The target is an exosome protein from a Thorarchaeota archaeon.

Target sequence: MPKGAAMPFIERVAARAYSRATEIVDRVRAAILNLFPEDLRDHVRTNTVRTEGYGQIPIVIVNAVISGKRIAQRTFHHLIGQMSQADRDWLSVSLDRRLDERCMLFLRVDKQEAYIGNIRLAKGPDVISVRVHIREYPRCDQEKVMRFLRETVRSVRQE

Starting minibinder sequence: NKLPKNEPVKDVTDAIMAIASFMLENIGMPEKLHQKHAKMMKAEAKQIEGLPEAKKILKLIEKIEKAKDNKKIKKLLKELLKELEKLAKKMQSQ

The two are predicted to dock like this:
């Protein structure tokens, strides 16, 4: 009987973006929320971290998080399913560069494309940083999680 | 084998570049706010401190944190952005 019968699973999806001085914060928030399935957006917890800037123009960090095995998985599947085939192919071959030692998967999504409703892997620095938290017991086994991620990315239908 | 992965490094450099660009656009902000932003950059940079490039980046951030002269701060921020772009470009080639 296998010890620790639990398979790796997606526990959480978190997205973060900084508003630039020329951006409207509500538009940055909308861009982030476009990464989440529409029917799950009531489950997304958002916050905005503000600092005072010169002349009361703050730097703003917009965060959004969805937690829970089933809904985080649906969110990850949504991200993959909405990508172009070229982005999905690139993701598949670059997973080893995106998974860190804590079993956190990093995706960098184009912020301007997200604002208009598209999910595109970023080519430049103006991004929404997406962090996918994968739980695996008793500790992060990167090879096991990598196999899990490859299978997940391959199996998601493009929608 | 202990080298940070490319995408986590790009994520950190993007964050620091965003904060540094904000600070550059708002030269002359109150000292308390200036130090807060510099500390935010430092916290991000510590996530990649295993990289040789992170040492120079951390040193620049610390100099920015301590600097009082707006001309010096502007020069340091531009140098930091240059170093971050260099690191980001290096990670993009892989």
């Amino acid at each position: 009987m296998p010890k620790g019968a639990a398979m790796p699973f997606i526990e959480r999806v978190a997205a973060r973006a900084y508003s630039r001085a020329t951006e409207i914060v509500d538009r940055v928030r909308a861009a982030i929320l476009n990464l989440f399935p529409e029917d799950l957006r009531d489950h997304v917890r958002t916050n905005t971290v503000r600092t005072e800037g010169y002349g009361q123009i703050p730097i703003v960090i917009v965060n959004a998080v969805i937690s829970g095995k089933r809904i985080a998985q649906r969110t990850f599947h949504h991200l993959i399913g909405q990508m172009s085939q070229a982005d999905r192919d690139w993701l598949s071959v670059s997973l080893d560069r995106r998974l860190d030692e804590r079993c956190m998967l990093f995706l960098r999504v184009d912020k301007q494309e997200a604002y208009i409703g598209n999910i595109r892997l970023a080519k430049g620095p103006d991004v929404i940083s997406v962090r996918v938290h994968i739980r695996e017991y008793p500790r992060c086994d990167q090879e096991k999680v990598m196999r899990f991620l490859r299978e997940t990315v391959r199996s998601v239908r493009q929608e | 084998n202990k080298l940070p992965k490319n995408e986590p490094v790009k994520d950190v450099t993007d964050a620091i570049m965003a904060i540094a660009s904000f600070m550059l656009e708002n030269i002359g902000m109150p000292e308390k706010l200036h130090q807060k932003h510099a500390k935010m950059m430092k916290a991000e940079a510590k996530q990649i401190e295993g990289l040789p490039e992170a040492k120079k980046i951390l040193k620049l951030i610390e100099k920015i944190e301590k600097a009082k002269d707006n001309k010096k701060i502007k020069k340091l921020l531009k140098e930091l952005l240059k170093e971050l772009e260099k690191l980001a470009k290096k990670m993009q080639s892989q």

Nothing here has been measured at the bench; structures and binding outcomes alike are computed predictions.

The first trial is D14M, with the starting design as the parent, and by the model's reckoning the variant is a far weaker binder. D14 sits on the binder's first helix, where it forms a salt bridge with target R108 and rests against target P125 and V127. Methionine offers a hydrophobic surface but no charge to answer the arginine. The variant cannot be placed on the target with confidence, so the lost salt bridge is only a likely explanation.

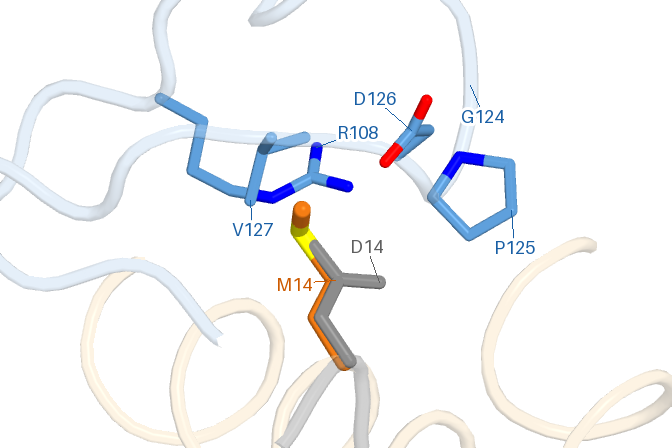
D14M laid onto the parent's pose, with the old side chain in gray, the new one in orange, and target R108, P125 and V127 in blue. Here and below, any dashes link polar atoms that lie close in one sampled model; only those that persist from model to model count as bonds in the text.

Variant E7Q behaves in the prediction as a severely compromised binder. Near the start of the first helix, E7 lies against target R97 and R98, with a main-chain hydrogen bond to the former and a salt bridge to the latter. Glutamine has nearly the same shape and could keep the main-chain bond, yet no reliable complex emerges. That points to the negative charge as the important feature.

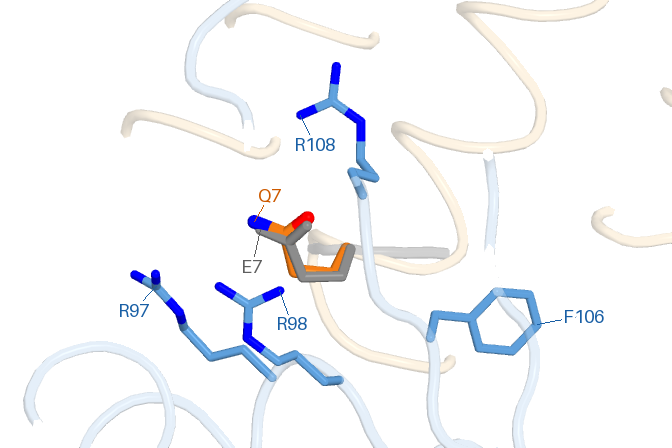
E7Q beside target R97, R98, F106 and R108.

With the parent as the baseline, D14V lowers predicted affinity for the target. Valine might suit the nonpolar side chains of target P125 and V127, but it cannot pair with R108, and its branched shape is a poor fit for a helix. The penalty is smaller than with methionine, although the binding mode is again unresolved.

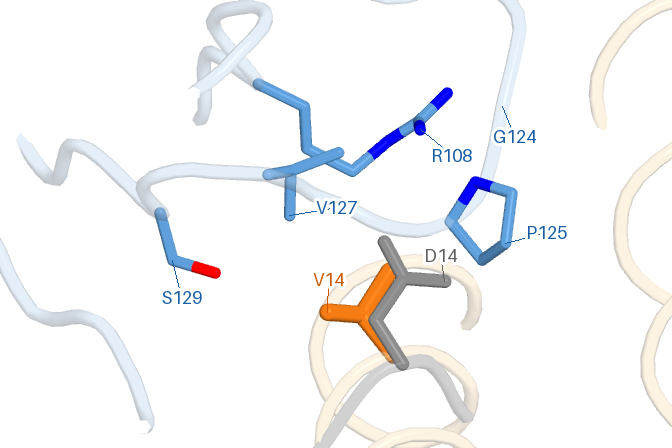
D14V with target R108, P125, V127 and S129.

The next trial makes a double substitution, E7G/N26E, and the computed outcome is a steep decline in binding. Glycine removes the side chain that pairs with target R98 and may loosen the start of the helix. Binder N26, in the loop after that helix, has no persistent contact in the parent. The model finds no dependable placement for the variant. E7Q makes the glycine the natural suspect, but this trial does not separate the two substitutions.

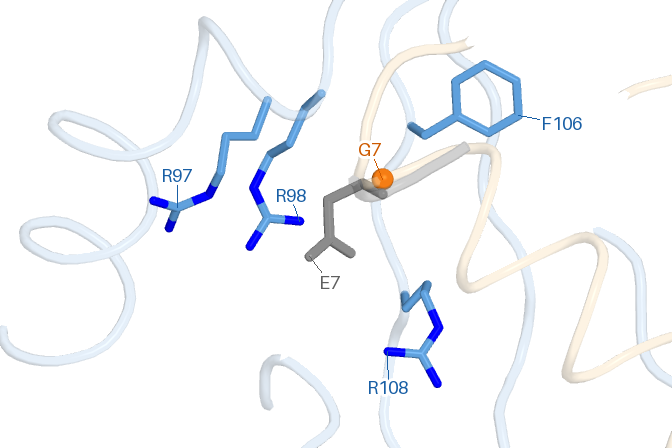
E7G laid onto the parent's pose, near target R97, R98, F106 and R108.

The model rates the D14W variant a weaker binder than the parent. Tryptophan puts a large ring where a small carboxylate meets target R108, and the prediction is too uncertain to say what that ring touches. It costs less than methionine does, so bulk alone is a poor explanation. What methionine, valine and tryptophan share is the absence of charge.

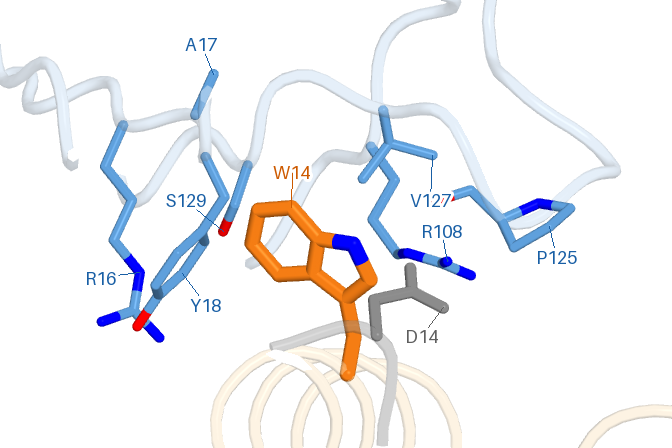
D14W among target R16, Y18, R108, P125 and V127.

Variant E7D/I19V comes out of the calculation as a compromised binder. Aspartate keeps the charge at binder position 7 but shortens its reach toward target R98, while valine trims the first-helix side chain that lies against target Y18 and I59. Each substitution removes just one carbon, yet the complex is no longer well defined. Either shortening, or both, could be responsible.

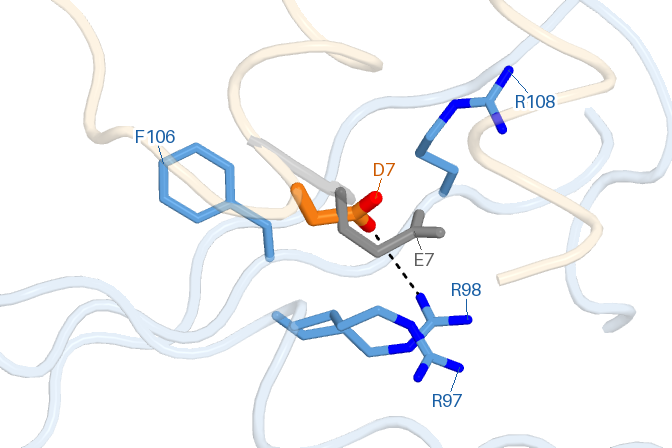
E7D with target R97, R98, F106 and R108.

Relative to the parent, M40Q reduces modelled affinity. M40 projects from the binder's second helix onto target T51. Glutamine is about as long but ends in a polar amide, which is costly to shield from water unless it finds hydrogen-bonding partners. There is no trustworthy structure of the variant to inspect, but the result suggests that this contact prefers a nonpolar side chain.

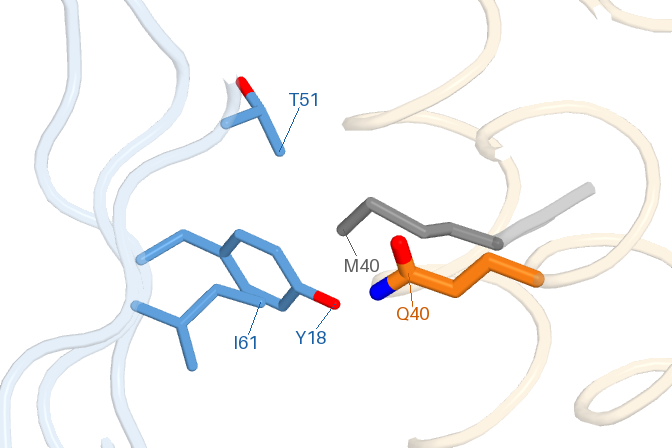
M40Q near target Y18, T51 and I61.

Two aspartates change together in D11L/D14L, and predicted binding falls sharply. In the parent, D11 reaches from the first helix to the target's strands, forming salt bridges with R16 and R131, hydrogen bonding to S129 and touching F106. Binder D14 adds its pairing with target R108. Leucines can make none of these polar interactions, which plausibly explains why the variant has no settled position on the target. The share of the loss due to D11L is unknown.

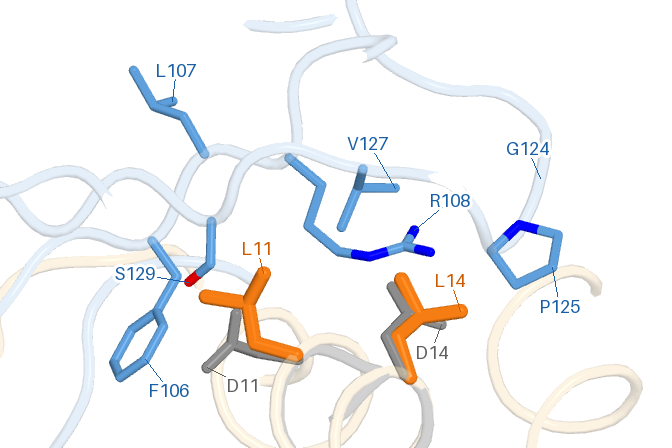
D11L/D14L laid onto the parent's pose, with target F106, R108, P125, V127 and S129.

By the model's estimate, the P8T variant binds more weakly than the parent. P8 lies in the opening turn of the first helix and contacts target F106. Proline is well tolerated at that end of a helix, where it restrains the backbone and can present its ring to an aromatic neighbour. Threonine may give up both advantages, though its own contacts cannot be assigned with confidence.

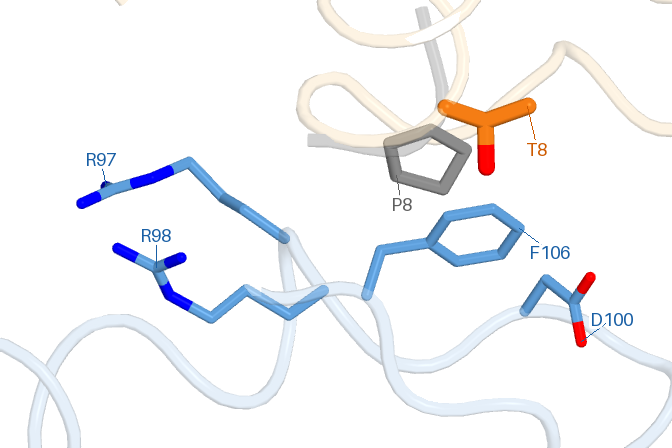
P8T beside target R97, R98, D100 and F106.

Variant K5E/N6L is predicted to behave as a badly impaired binder. Where the binder's opening loop enters the first helix, K5 hydrogen bonds to the backbone of target D96, N6 makes a main-chain hydrogen bond with target R97, and both lean on that arginine. The variant does not dock convincingly. Reversing a charge near target D96 could be the cause, as could losing an asparagine suited to starting a helix.

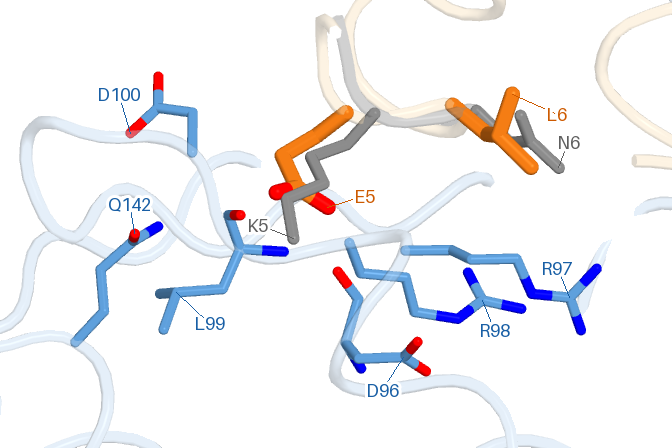
K5E/N6L with target D96, R97, R98, L99 and Q142.

Taking the parent as the reference, F22Y/N26D keeps predicted affinity at about baseline. F22, late in the first helix, sits on target P58 and I59. Tyrosine preserves those contacts, extends to target A21 and I57, and hydrogen bonds to the I57 backbone. Binder D26 gains a hydrogen bond to target Q56, and binder E7 picks up a salt bridge with target R108. The contacts do not explain why these additions bring no benefit, and the starting design remains the parent.

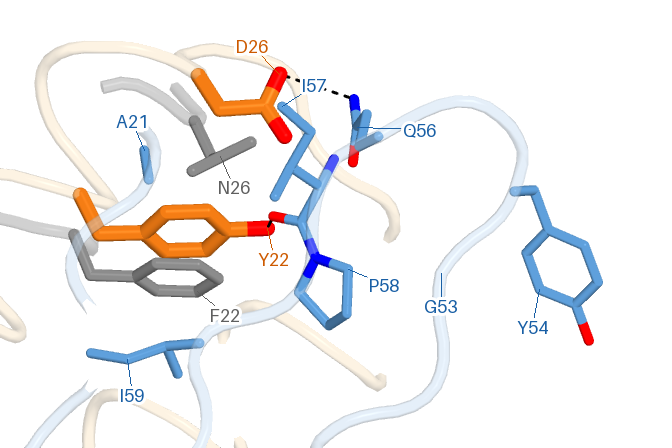
F22Y/N26D among target A21, Q56, I57, P58 and I59.

The following trial introduces G28E, and the modelled result is a decline in binding. G28, in the loop between the binder's first two helices, only grazes target Y54, so lost contact hardly accounts for it. Glycine may permit a turn that glutamate strains, or there may be little room for a side chain. The variant's placement is too doubtful to decide.

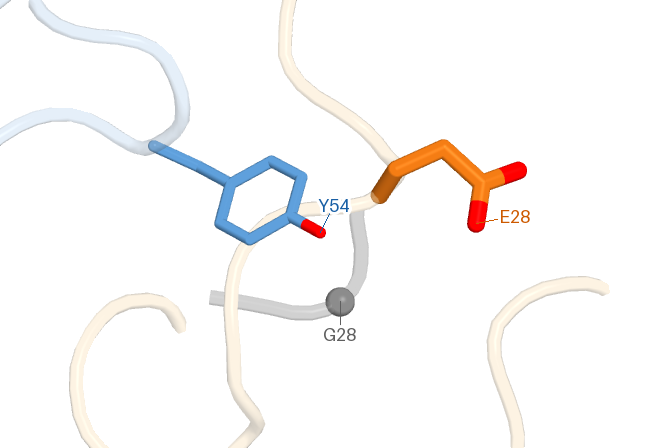
G28E next to target Y54.

As the model sees it, the A15D variant is a much weaker binder than the parent. A15, midway along the first helix, sets its methyl group against target Y18. Aspartate would press a larger, charged group against that ring, and no credible complex results. Even with target R16 nearby, this spot appears unsuited to an acid.

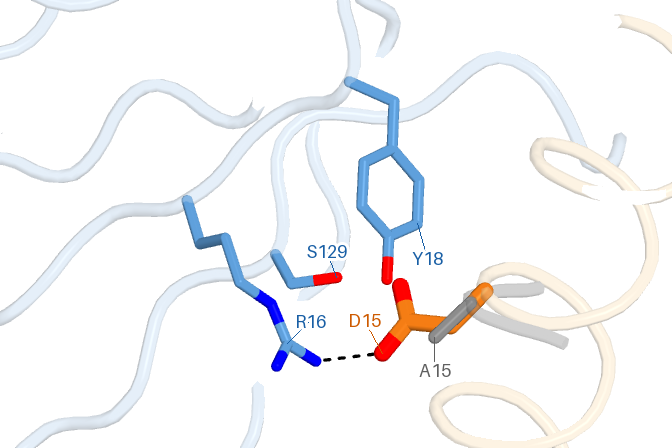
A15D with target R16, Y18 and S129.

Variant I27V/M40S behaves in the model as a heavily compromised binder. I27 is a loop residue with no lasting target contact, whereas M40 covers target T51, which a short, polar serine would probably fail to reach. The binding geometry becomes uncertain. The decline agrees with M40Q, but valine could contribute by altering the binder's own packing.

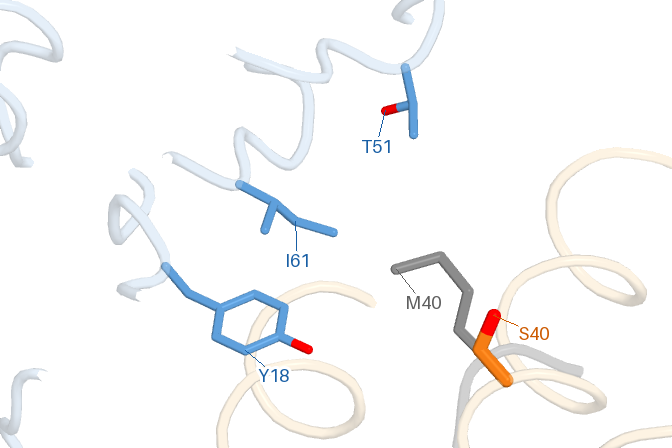
M40S near target Y18, T51 and I61.

Compared with the parent, N26E/E44W greatly lowers expected affinity. E44, on the second helix, forms a salt bridge with target R16, an arginine that binder D11 also engages. Tryptophan removes the charge and adds bulk, and the model no longer settles on a binding mode. Since binder N26 has no stable contact to lose, E44W is the likelier cause, though it is not tested alone.

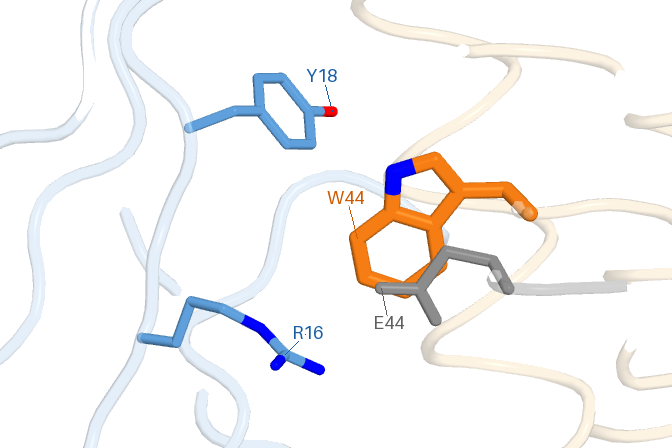
E44W beside target R16 and Y18.

Another trial makes the substitution P8F, and the computed effect is weaker binding. Phenylalanine could in principle stack on target F106, the proline's partner, but no reliable arrangement of the complex appears. With both a small polar residue and a large aromatic one falling short, the useful property is probably proline's compact, rigid shape.

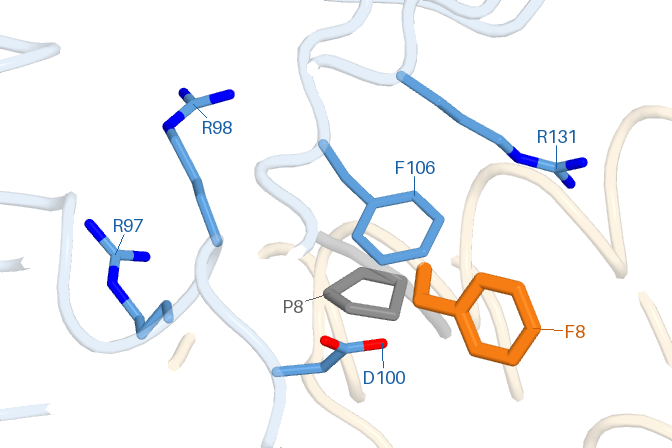
P8F with target R97, R98, F106 and R131.

By the model's reckoning, the F22H/K36M variant is a far stronger binder than the parent. Where phenylalanine simply rests on target P58 and I59, histidine lies against target R20, A21 and I59 and hydrogen bonds to the backbone of A21, I57 and I59. Its flat ring carries nitrogens that can donate or accept, a good match for exposed main chain. On the second helix, binder K36 touches target T51, whereas M36 meets the nonpolar ring of target P58.

Other contacts shift too. Binder E25 gains a salt bridge with target R20 and touches T22, and binder K5 adds a hydrogen bond to the backbone of target L99. Meanwhile, binder L33 leaves target E52, and binder H37 loses its hydrogen bond to target T51. Neither substitution is tested alone, so the credit belongs to the pair, and both are carried forward in the new parent.

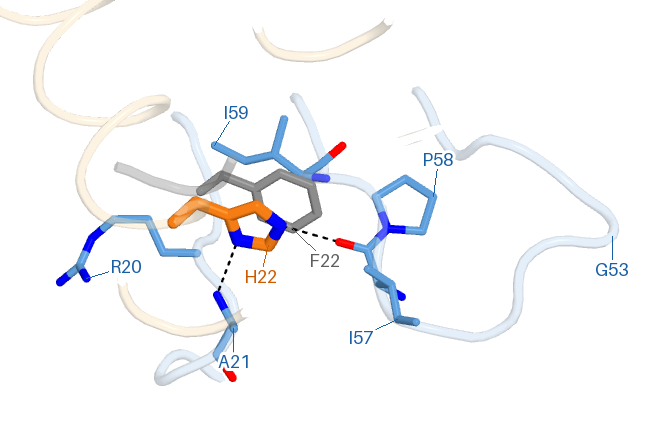
F22H among target R20, A21, I57, P58 and I59.

Made on this new parent, variant N26E behaves as an improved binder in the prediction. The loop asparagine only brushes target A21 and I57, while the longer glutamate settles against A21. No salt bridge appears for it, so the gain may come from reach, perhaps helped by a general attraction toward target R20. The substitution is kept. Its benefit here suggests that E7G and E44W drive the losses in the earlier pairings, although those trials use a different parent.

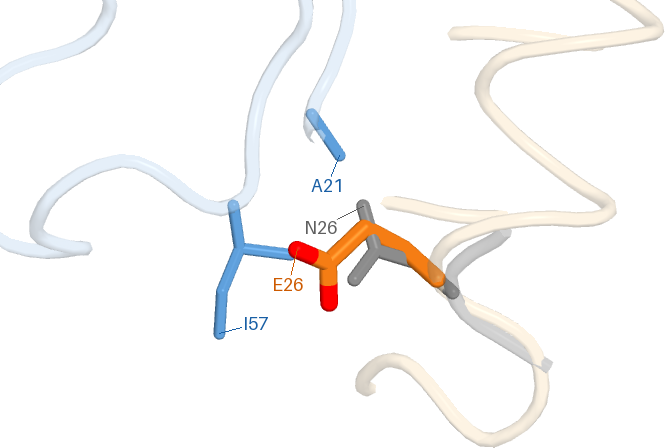
N26E beside target A21 and I57.

The best design overall is therefore F22H/N26E/K36M, which has a confidently modelled interface and is predicted to bind far better than the starting design.

Final sequence: NKLPKNEPVKDVTDAIMAIASHMLEEIGMPEKLHQMHAKMMKAEAKQIEGLPEAKKILKLIEKIEKAKDNKKIKKLLKELLKELEKLAKKMQSQ

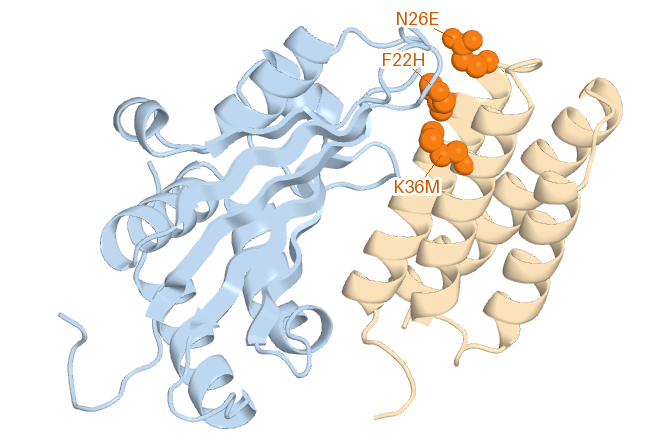
The whole final complex, with the target in pale blue, the binder in pale orange and the F22H/N26E/K36M side chains as orange spheres.

The predictions favor a binder whose first helix presents acids to the target's arginines: E7 to R98, D11 to R16 and R131, D14 to R108, and E25 to R20, with E44 joining from the second helix at target R16. The evidence is most direct at binder positions 7 and 14, where every uncharged replacement lowers predicted affinity. Among these acids, compact side chains suit the target's aromatic rings, with binder P8 on F106 and binder A15 and A18, alongside I19, on Y18. Binder K5 and N6 hold the start of the helix against the target around R97.

At the other end of that helix, the model prefers histidine at binder position 22, bonded to the backbone of target A21, I57 and I59, in combination with methionine at 36 and glutamate at 26. M36 has no steady target contact in the final complex, so its role is uncertain. There, binder L33, H37 and M40 cover the target's nonpolar patch around P58 and I59. The predictions argue against neutralizing the arginine-facing acids, putting an acid at binder position 15, making position 40 polar, or replacing P8 or G28. They also caution that extra contacts, as in F22Y/N26D, need not mean stronger predicted binding.